# Mutating a minibinder against a DUF1735 protein

The binder covers a patch of strands and loops on a DUF1735 domain-containing protein from Bacteroidales, a surface that mixes aromatic rings, prolines and charged side chains. All structures and binding effects here are predicted by a model, and none is an experimental finding.

Target sequence: MKAIAKQITTWLMIIFIFTSCGRDEFKPYDTPFIRIMKKELNSVTVSEAGNLIDEYLICLSSAPLSTPLEVTYSIEVGDGLTAGVDYEFLTPGNKVVFPTGVYDMPIRVRWIANPIDITKNNTMTITLVSTNNPDVVIGMPGPDHFQRQMVITKVKAND

Starting binder, 82 residues: MRFPEFPTRMPVDQFLYRLRNEKEIKLSKFMLKVLLKAIEEKGEEEAVKFFVEKYKKIGSSKKAEEIIKKYVKEAKEWKKKQ

Predicted structure:
């Protein structure tokens, strides 16, 4: 009796047809990640003449997490900028916490009007360093870790 | 734009990161639904502008409009088959 062999062949053909459909039913995300930006940019300028509070958003792209996400960042400031004279960090320390259900957290900097010396390094770099969740990628997934850093350059005022 | 299962920008970010890292992507049903929801909410022209603006900021500005228009067309054709 050969009916079982024909049924197995028929089922294999049916399975092959379904697997060759070509599109996944639903994949809401592949890889959770964080990035830092201001209005989608990771490099911006501020005027030497400006007095303002800027926000640099750490953005989490993930399905809901079950525990708060802790993000540690570092700050590097060029020799042309002086704390208390050119800027002041309003966000304390070097860590932000994303409570469950929160997907944006700001780093707030007050920029202070003070003329720059164009011969010096007038940049601030905020770098995302680590999290307490090893599944969360730092920067956009890929070889360059895009938007792992925010660079702010203080520039001459325009006339 | 918001999806009930995903409270903020996550669906758009996941689409954009894949576009940045892949030379040609095969859109999943999820990605097609992201595009269709944008078209429903903004109209086709504004949906294209929305994704082009974001893609230029994270990827190549060269041919961004052409690439986004290709995927918007694919999503509309997929909808017609549903």
């Amino acid at each position: 009796m050969k009916a079982i062999a024909k049924q197995i062949t028929t089922w294999l053909m049916i399975i092959f047809i379904f697997t060759s459909c070509g599109r996944d039913e639903f994949k809401p995300y592949d890889t959770p990640f964080i990035r830092i930006m201001k209005k989608e940019l990771n490099s911006v300028t501020v005027s030497e003449a400006g007095n303002l509070i800027d926000e640099y958003l750490i953005c989490l792209s993930s399905a809901p997490l079950s525990t708060p996400l802790e993000v540690t960042y570092s700050i590097e400031v060029g020799d042309g900028l002086t704390a208390g004279v050119d800027y002041e960090f309003l966000t304390p320390g070097n860590k932000v916490v994303f409570p469950t259900g929160v997907y944006d957290m700001p780093i707030r900097v007050r920029w202070i009007a003070n003329p720059i010396d164009i011969t010096k390094n007038n940049t601030m770099t905020i770098t995302l360093v680590s999290t307490n969740n090893p599944d969360v990628v730092i920067g956009m997934p890929g070889p360059d870790h895009f938007q792992r850093q925010m660079v702010i350059t203080k520039v001459k005022a325009n006339d | 734009m918001r999806f009930p299962e995903f409270p903020t920008r996550m669906p758009v970010d996941q689409f954009l990161y894949r576009l940045r890292n892949e030379k040609e992507i095969k859109l999943s049903k999820f990605m097609l639904k992201v595009l269709l929801k944008a078209i429903e909410e903004k109209g086709e022209e504004e949906a294209v502008k929305f994704f082009v603006e974001k893609y230029k900021k994270i990827g190549s500005s060269k041919k961004a409009e052409e690439i986004i228009k290709k995927y918007v067309k694919e999503a509309k054709e997929w909808k017609k088959k549903q």

Each mutant is made from the baseline, the best design so far, and compared with it. Mutations always refer to the binder.

## 1. N21G/L27I/F30L

Problem: What does N21G/L27I/F30L do?

Solution: It scores below the baseline. Originally, binder Asn21 hydrogen-bonds to the backbone of target Pro141, binder Leu27 bonds through its backbone to target Arg23, and binder Phe30 lies against target Phe26, Lys27 and Pro28. The mutant cannot be placed reliably, and no single mutation can be blamed.

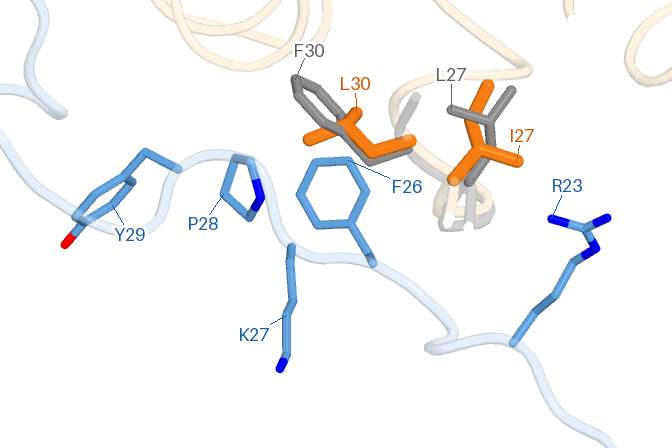
F30L and L27I are overlaid on the earlier pose, with old side chains gray, new ones orange, and target residues, including Arg23, Phe26 and Pro28, blue. Only one of the repeated predictions is pictured each time, with dashes for its possible hydrogen bonds; the text counts only contacts that most of the models share.

## 2. F30Y

Problem: How does F30Y, adding a hydroxyl in helix 2, fare?

Solution: The predicted effect is neutral. Binder Tyr30 keeps target Pro28 but leaves Phe26 and Lys27. Elsewhere, binder Phe6 meets target Tyr29 and binder Tyr17 hydrogen-bonds to target Asp30, perhaps compensating. The mutation is not kept.

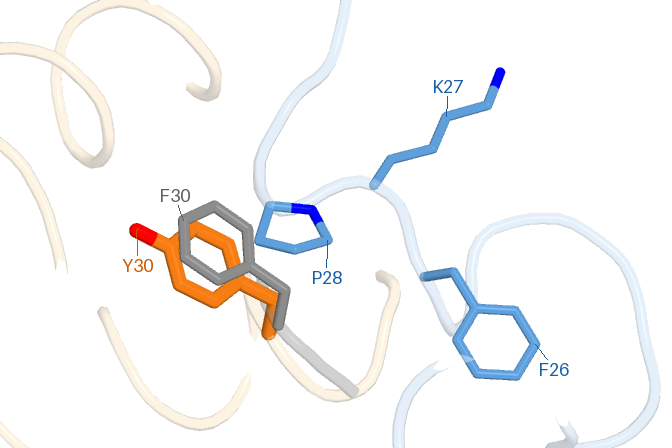
F30Y is shown beside target Phe26, Lys27 and Pro28.

## 3. D13G

Problem: What happens when D13G removes a helix 1 side chain?

Solution: It is predicted to diminish binding sharply. Binder Asp13 forms a salt bridge with target Arg35 and touches target Ser61. Glycine cannot pair with that charge and may also loosen the helix; no dependable binding arrangement emerges.

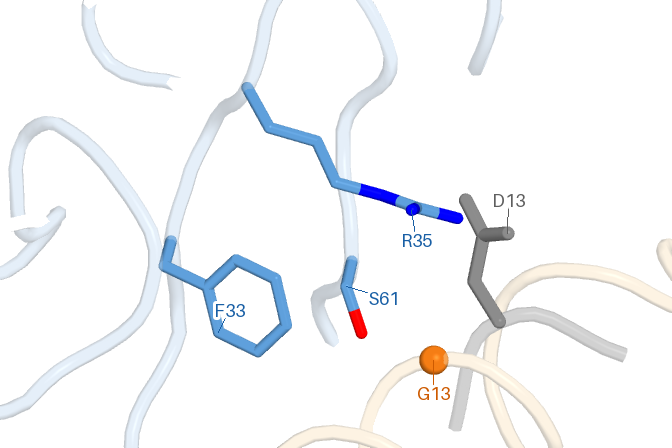
D13G appears with target Phe33, Arg35 and Ser61.

## 4. D13Y/Q14R/K57Y

Problem: How does D13Y/Q14R/K57Y compare?

Solution: It scores far below the baseline. Besides removing the Asp13 salt bridge, it replaces binder Gln14, which hydrogen-bonds to target Ser61 and the Thr31 backbone, and binder Lys57 in helix 3, which bonds to the target's Lys39 backbone and rests on its Glu40 and Leu41. The mutant's placement is uncertain, and any of these changes may contribute.

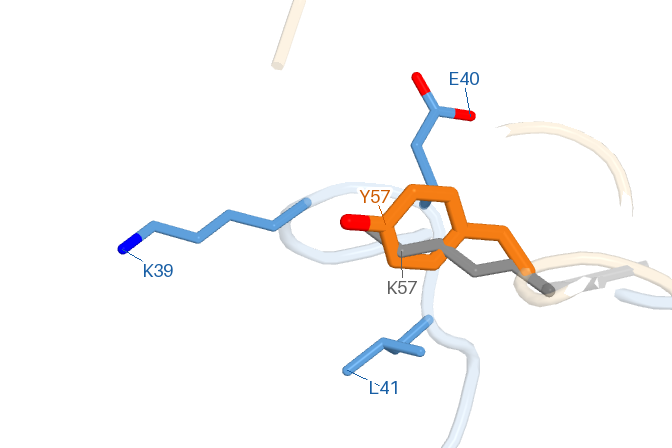
K57Y is drawn with target Lys39, Glu40 and Leu41.

## 5. L27F

Problem: What follows from L27F in a binder loop?

Solution: It scores level with the baseline and is not adopted. Binder Phe27 lacks leucine's backbone hydrogen bond to target Arg23, and binder Lys29 releases target Asp24. Binder Met10 trades contact with target Ser62 for a backbone hydrogen bond to Ser61. The lost contacts appear dispensable or easily offset.

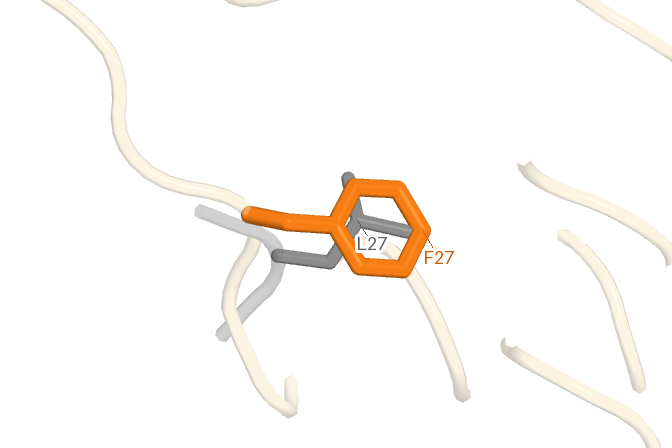
L27F is shown with the old binder overlaid on the new pose and no target residue close enough to draw.

## 6. R9K

Problem: What is the effect of R9K, which preserves a positive charge in helix 1?

Solution: Predicted binding is essentially unchanged. Binder Arg9 touches target Cys59 and forms a salt bridge with target Asp104, but sits near the target's positive Arg35. Lysine instead lies against target Met37, so lost attraction and relieved repulsion may cancel. Arg9 stays.

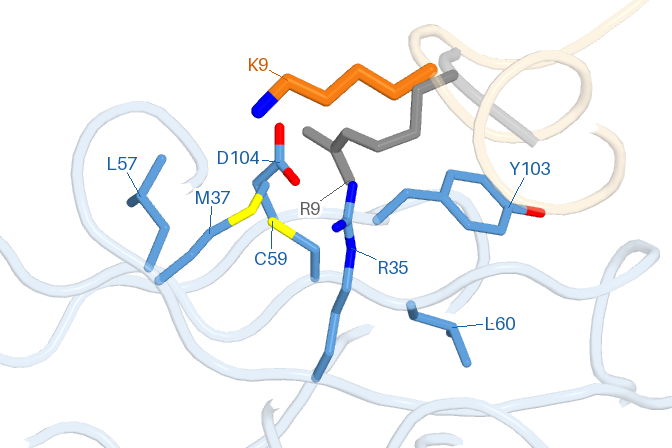
R9K appears among target residues including Arg35, Met37, Cys59 and Asp104.

## 7. R18V/K54V/I58A

Problem: How do the smaller side chains of R18V/K54V/I58A fare?

Solution: The combination is computed to be strongly unfavorable. In helix 3, binder Lys54 pairs with the charge of target Glu40, and binder Ile58 nestles against target Met140 and Phe146. Binder Arg18, in helix 1, has no consistent partner. Losing the helix 3 contacts is a plausible cause, but the mutations are not separated and the mutant has no reliable placement.

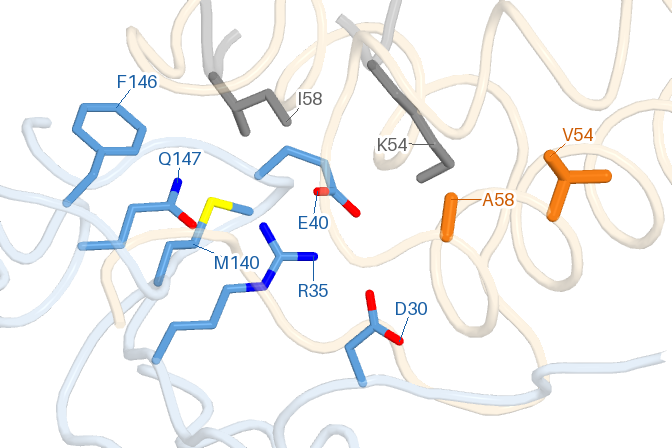
I58A and K54V are overlaid on the earlier pose near target Glu40, Met140 and Phe146.

## 8. D13Y

Problem: What does D13Y do alone?

Solution: Its predicted effect is negative. A bulky, neutral ring replaces the carboxylate that pairs with target Arg35, and the complex cannot be modelled with confidence. As with glycine, the missing charge is a likely cause.

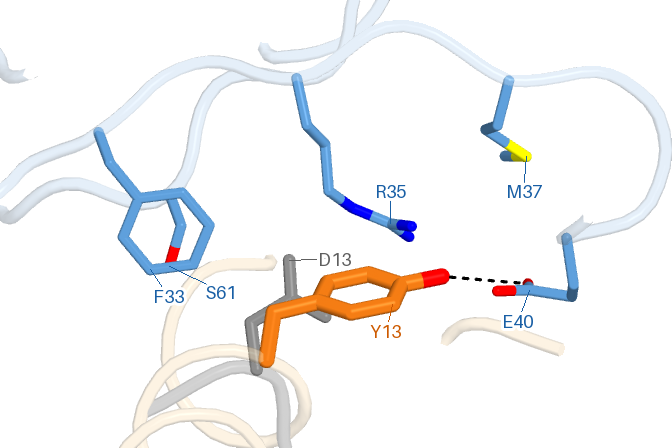
D13Y is shown near target Phe33, Arg35 and Ser61.

## 9. P11L

Problem: How does P11L in helix 1 compare?

Solution: It scores above the baseline and is carried forward. Binder Pro11 has no lasting target contact, whereas Leu11 reaches target Pro28 and Tyr29, whose rings suit a nonpolar partner. Removing proline may also steady the helix. Among other shifts, binder Arg9 moves away from target Arg35 and hydrogen-bonds to the backbone of target Leu60.

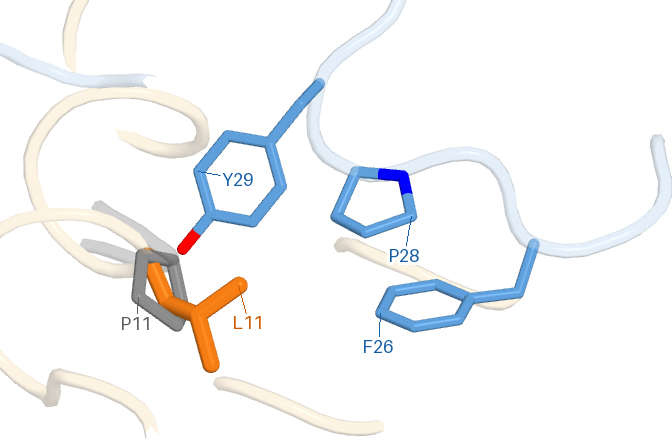
P11L appears beside target Phe26, Pro28 and Tyr29.

## 10. D13T

Problem: What happens with D13T, a small polar replacement?

Solution: The mutant scores far below the new baseline. Binder Asp13 now touches target Phe33 while still pairing with Arg35; with threonine, the binder's position is unresolved. Glycine, tyrosine and threonine differ widely in shape but all lack negative charge, suggesting that the salt bridge matters.

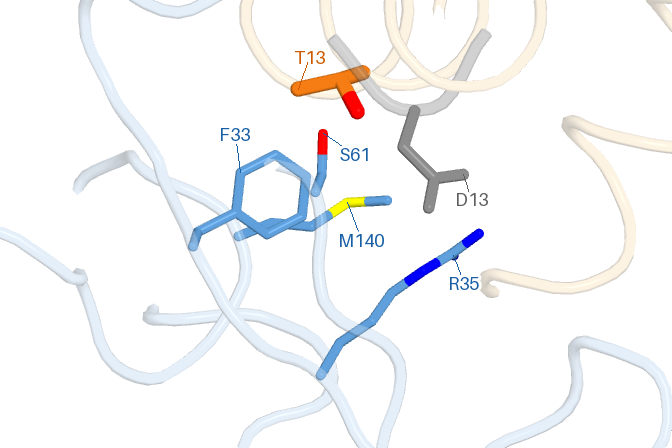
D13T is overlaid on the earlier pose with target Phe33, Arg35, Ser61 and Met140.

## 11. P4F/M10R/M31W

Problem: What is the combined effect of P4F/M10R/M31W?

Solution: It is predicted to boost binding, and all three mutations join the baseline. In helix 1, binder Arg10 retains methionine's contacts with target Tyr29, Ser61 and Tyr103, adding a hydrogen bond to the target's Ser62 backbone. Arginine's long stem and polar tip seem suited to this mixed surface. Binder Trp31 in helix 2 reaches target Pro28, where methionine had no stable contact, while binder loop position 4 loses target Tyr103. No mutation can be credited individually.

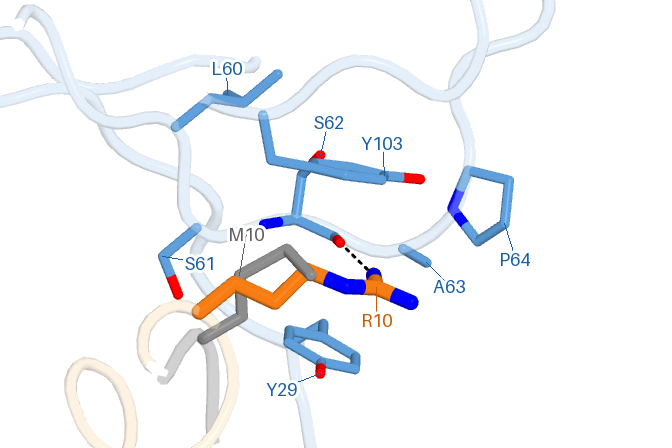
M10R is drawn with target residues including Tyr29, Ser61, Ser62 and Tyr103.

## 12. Q14M

Problem: How does Q14M, a nonpolar swap of similar size, fare?

Solution: The predicted effect is strongly negative. Binder Met14 lies against target Pro28, Tyr29, Thr31 and Phe33, but lacks glutamine's hydrogen bonds to target Ser61 and the Thr31 backbone. Extra packing apparently cannot make up for those bonds.

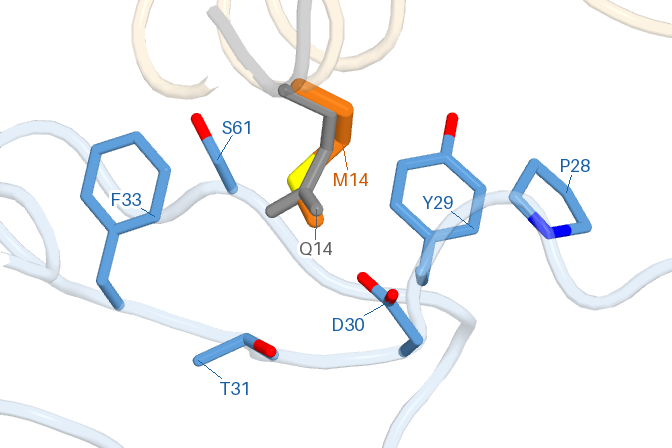
Q14M is shown near target Tyr29, Thr31, Phe33 and Ser61, with the old binder overlaid on the new pose.

## 13. V52A

Problem: What does V52A in helix 3 do?

Solution: It is computed to be favorable and becomes the baseline. Neither valine nor alanine consistently touches the target. Elsewhere, binder Arg10 gains a hydrogen bond to target Tyr103, and binder Tyr17 loses one to target Thr31. These contacts do not clearly explain the gain.

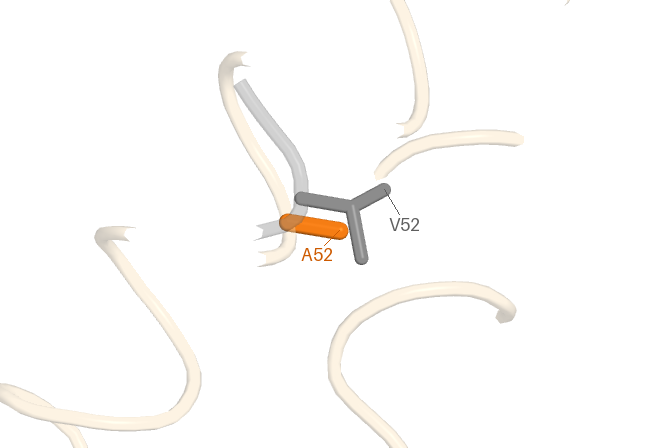
V52A is shown with no target residue near enough to draw.

## 14. Y17L

Problem: What follows when Y17L replaces a ring in helix 1?

Solution: It is predicted to diminish binding. Like tyrosine, binder Leu17 contacts target Phe33, Met140 and Pro141, and it adds Thr31. A flat ring may fit this nonpolar patch better, though the contacts alone do not account for the decline.

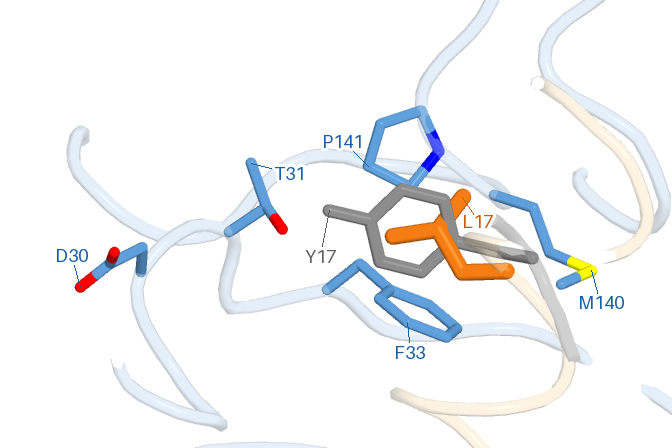
Y17L appears with target Thr31, Phe33, Met140 and Pro141.

## 15. R20Y

Problem: How does R20Y in helix 1 compare?

Solution: It is computed to be highly unfavorable. Both side chains rest on target Phe146, but arginine's salt bridge with target Asp144 becomes a hydrogen bond from neutral tyrosine. Charge pairing therefore seems important here.

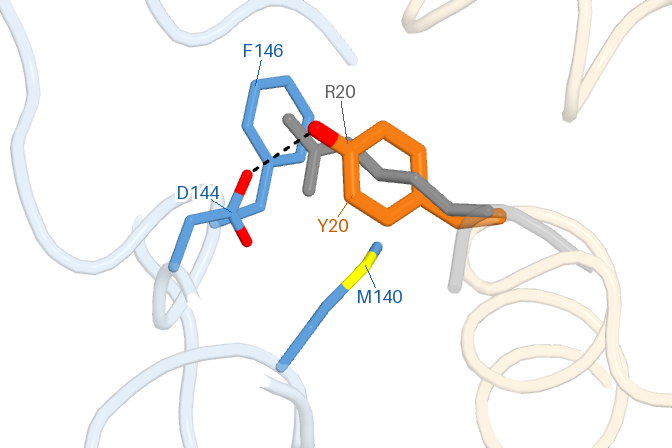
R20Y is shown beside target Met140, Asp144 and Phe146.

## What this target wants

The best design is mutant 13, which carries P4F/M10R/P11L/M31W/V52A. It scores far above the starting binder, and its interface is predicted with confidence.

Final sequence: MRFFEFPTRRLVDQFLYRLRNEKEIKLSKFWLKVLLKAIEEKGEEEAVKFFAEKYKKIGSSKKAEEIIKKYVKEAKEWKKKQ

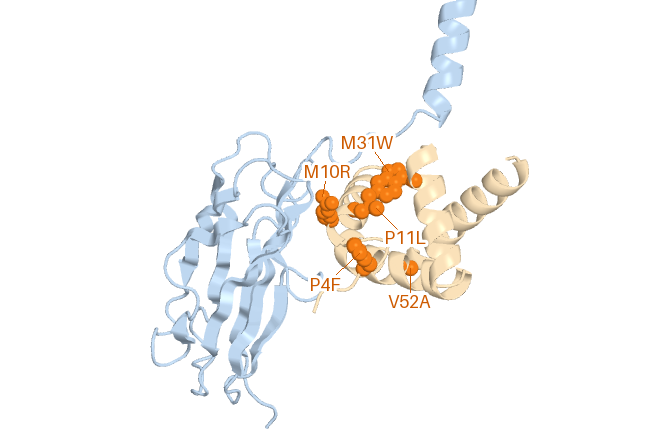
The whole final complex shows the target in pale blue and the binder in pale orange, with side chains that differ from the start as orange spheres.

The predictions favor an interface centered on binder helix 1. They call for negative Asp13 opposite target Arg35, positive Arg20 opposite target Asp144, the Gln14 amide bonding to target Thr31 and Ser61, and aromatic Tyr17 against target Phe33, Met140 and Pro141.

Other preferences rest on combined mutations and are less certain: binder Arg10 along target Ser61, Ser62 and Tyr103, binder Trp31 now against target Phe26, binder Lys54 and Lys57 near target Glu40, and nonpolar binder Ile58 on target Met140 and Phe146. Binder Leu11 and Ala52 are also favored, although neither holds a steady target contact in the final model.

Conservative swaps at binder positions 9, 27 and 30 appear tolerated. The predictions argue against neutralizing positions 13 or 20, trading the hydrogen bonds at 14 for nonpolar packing, replacing the ring at 17 with leucine, or shrinking 18, 54 and 58 together.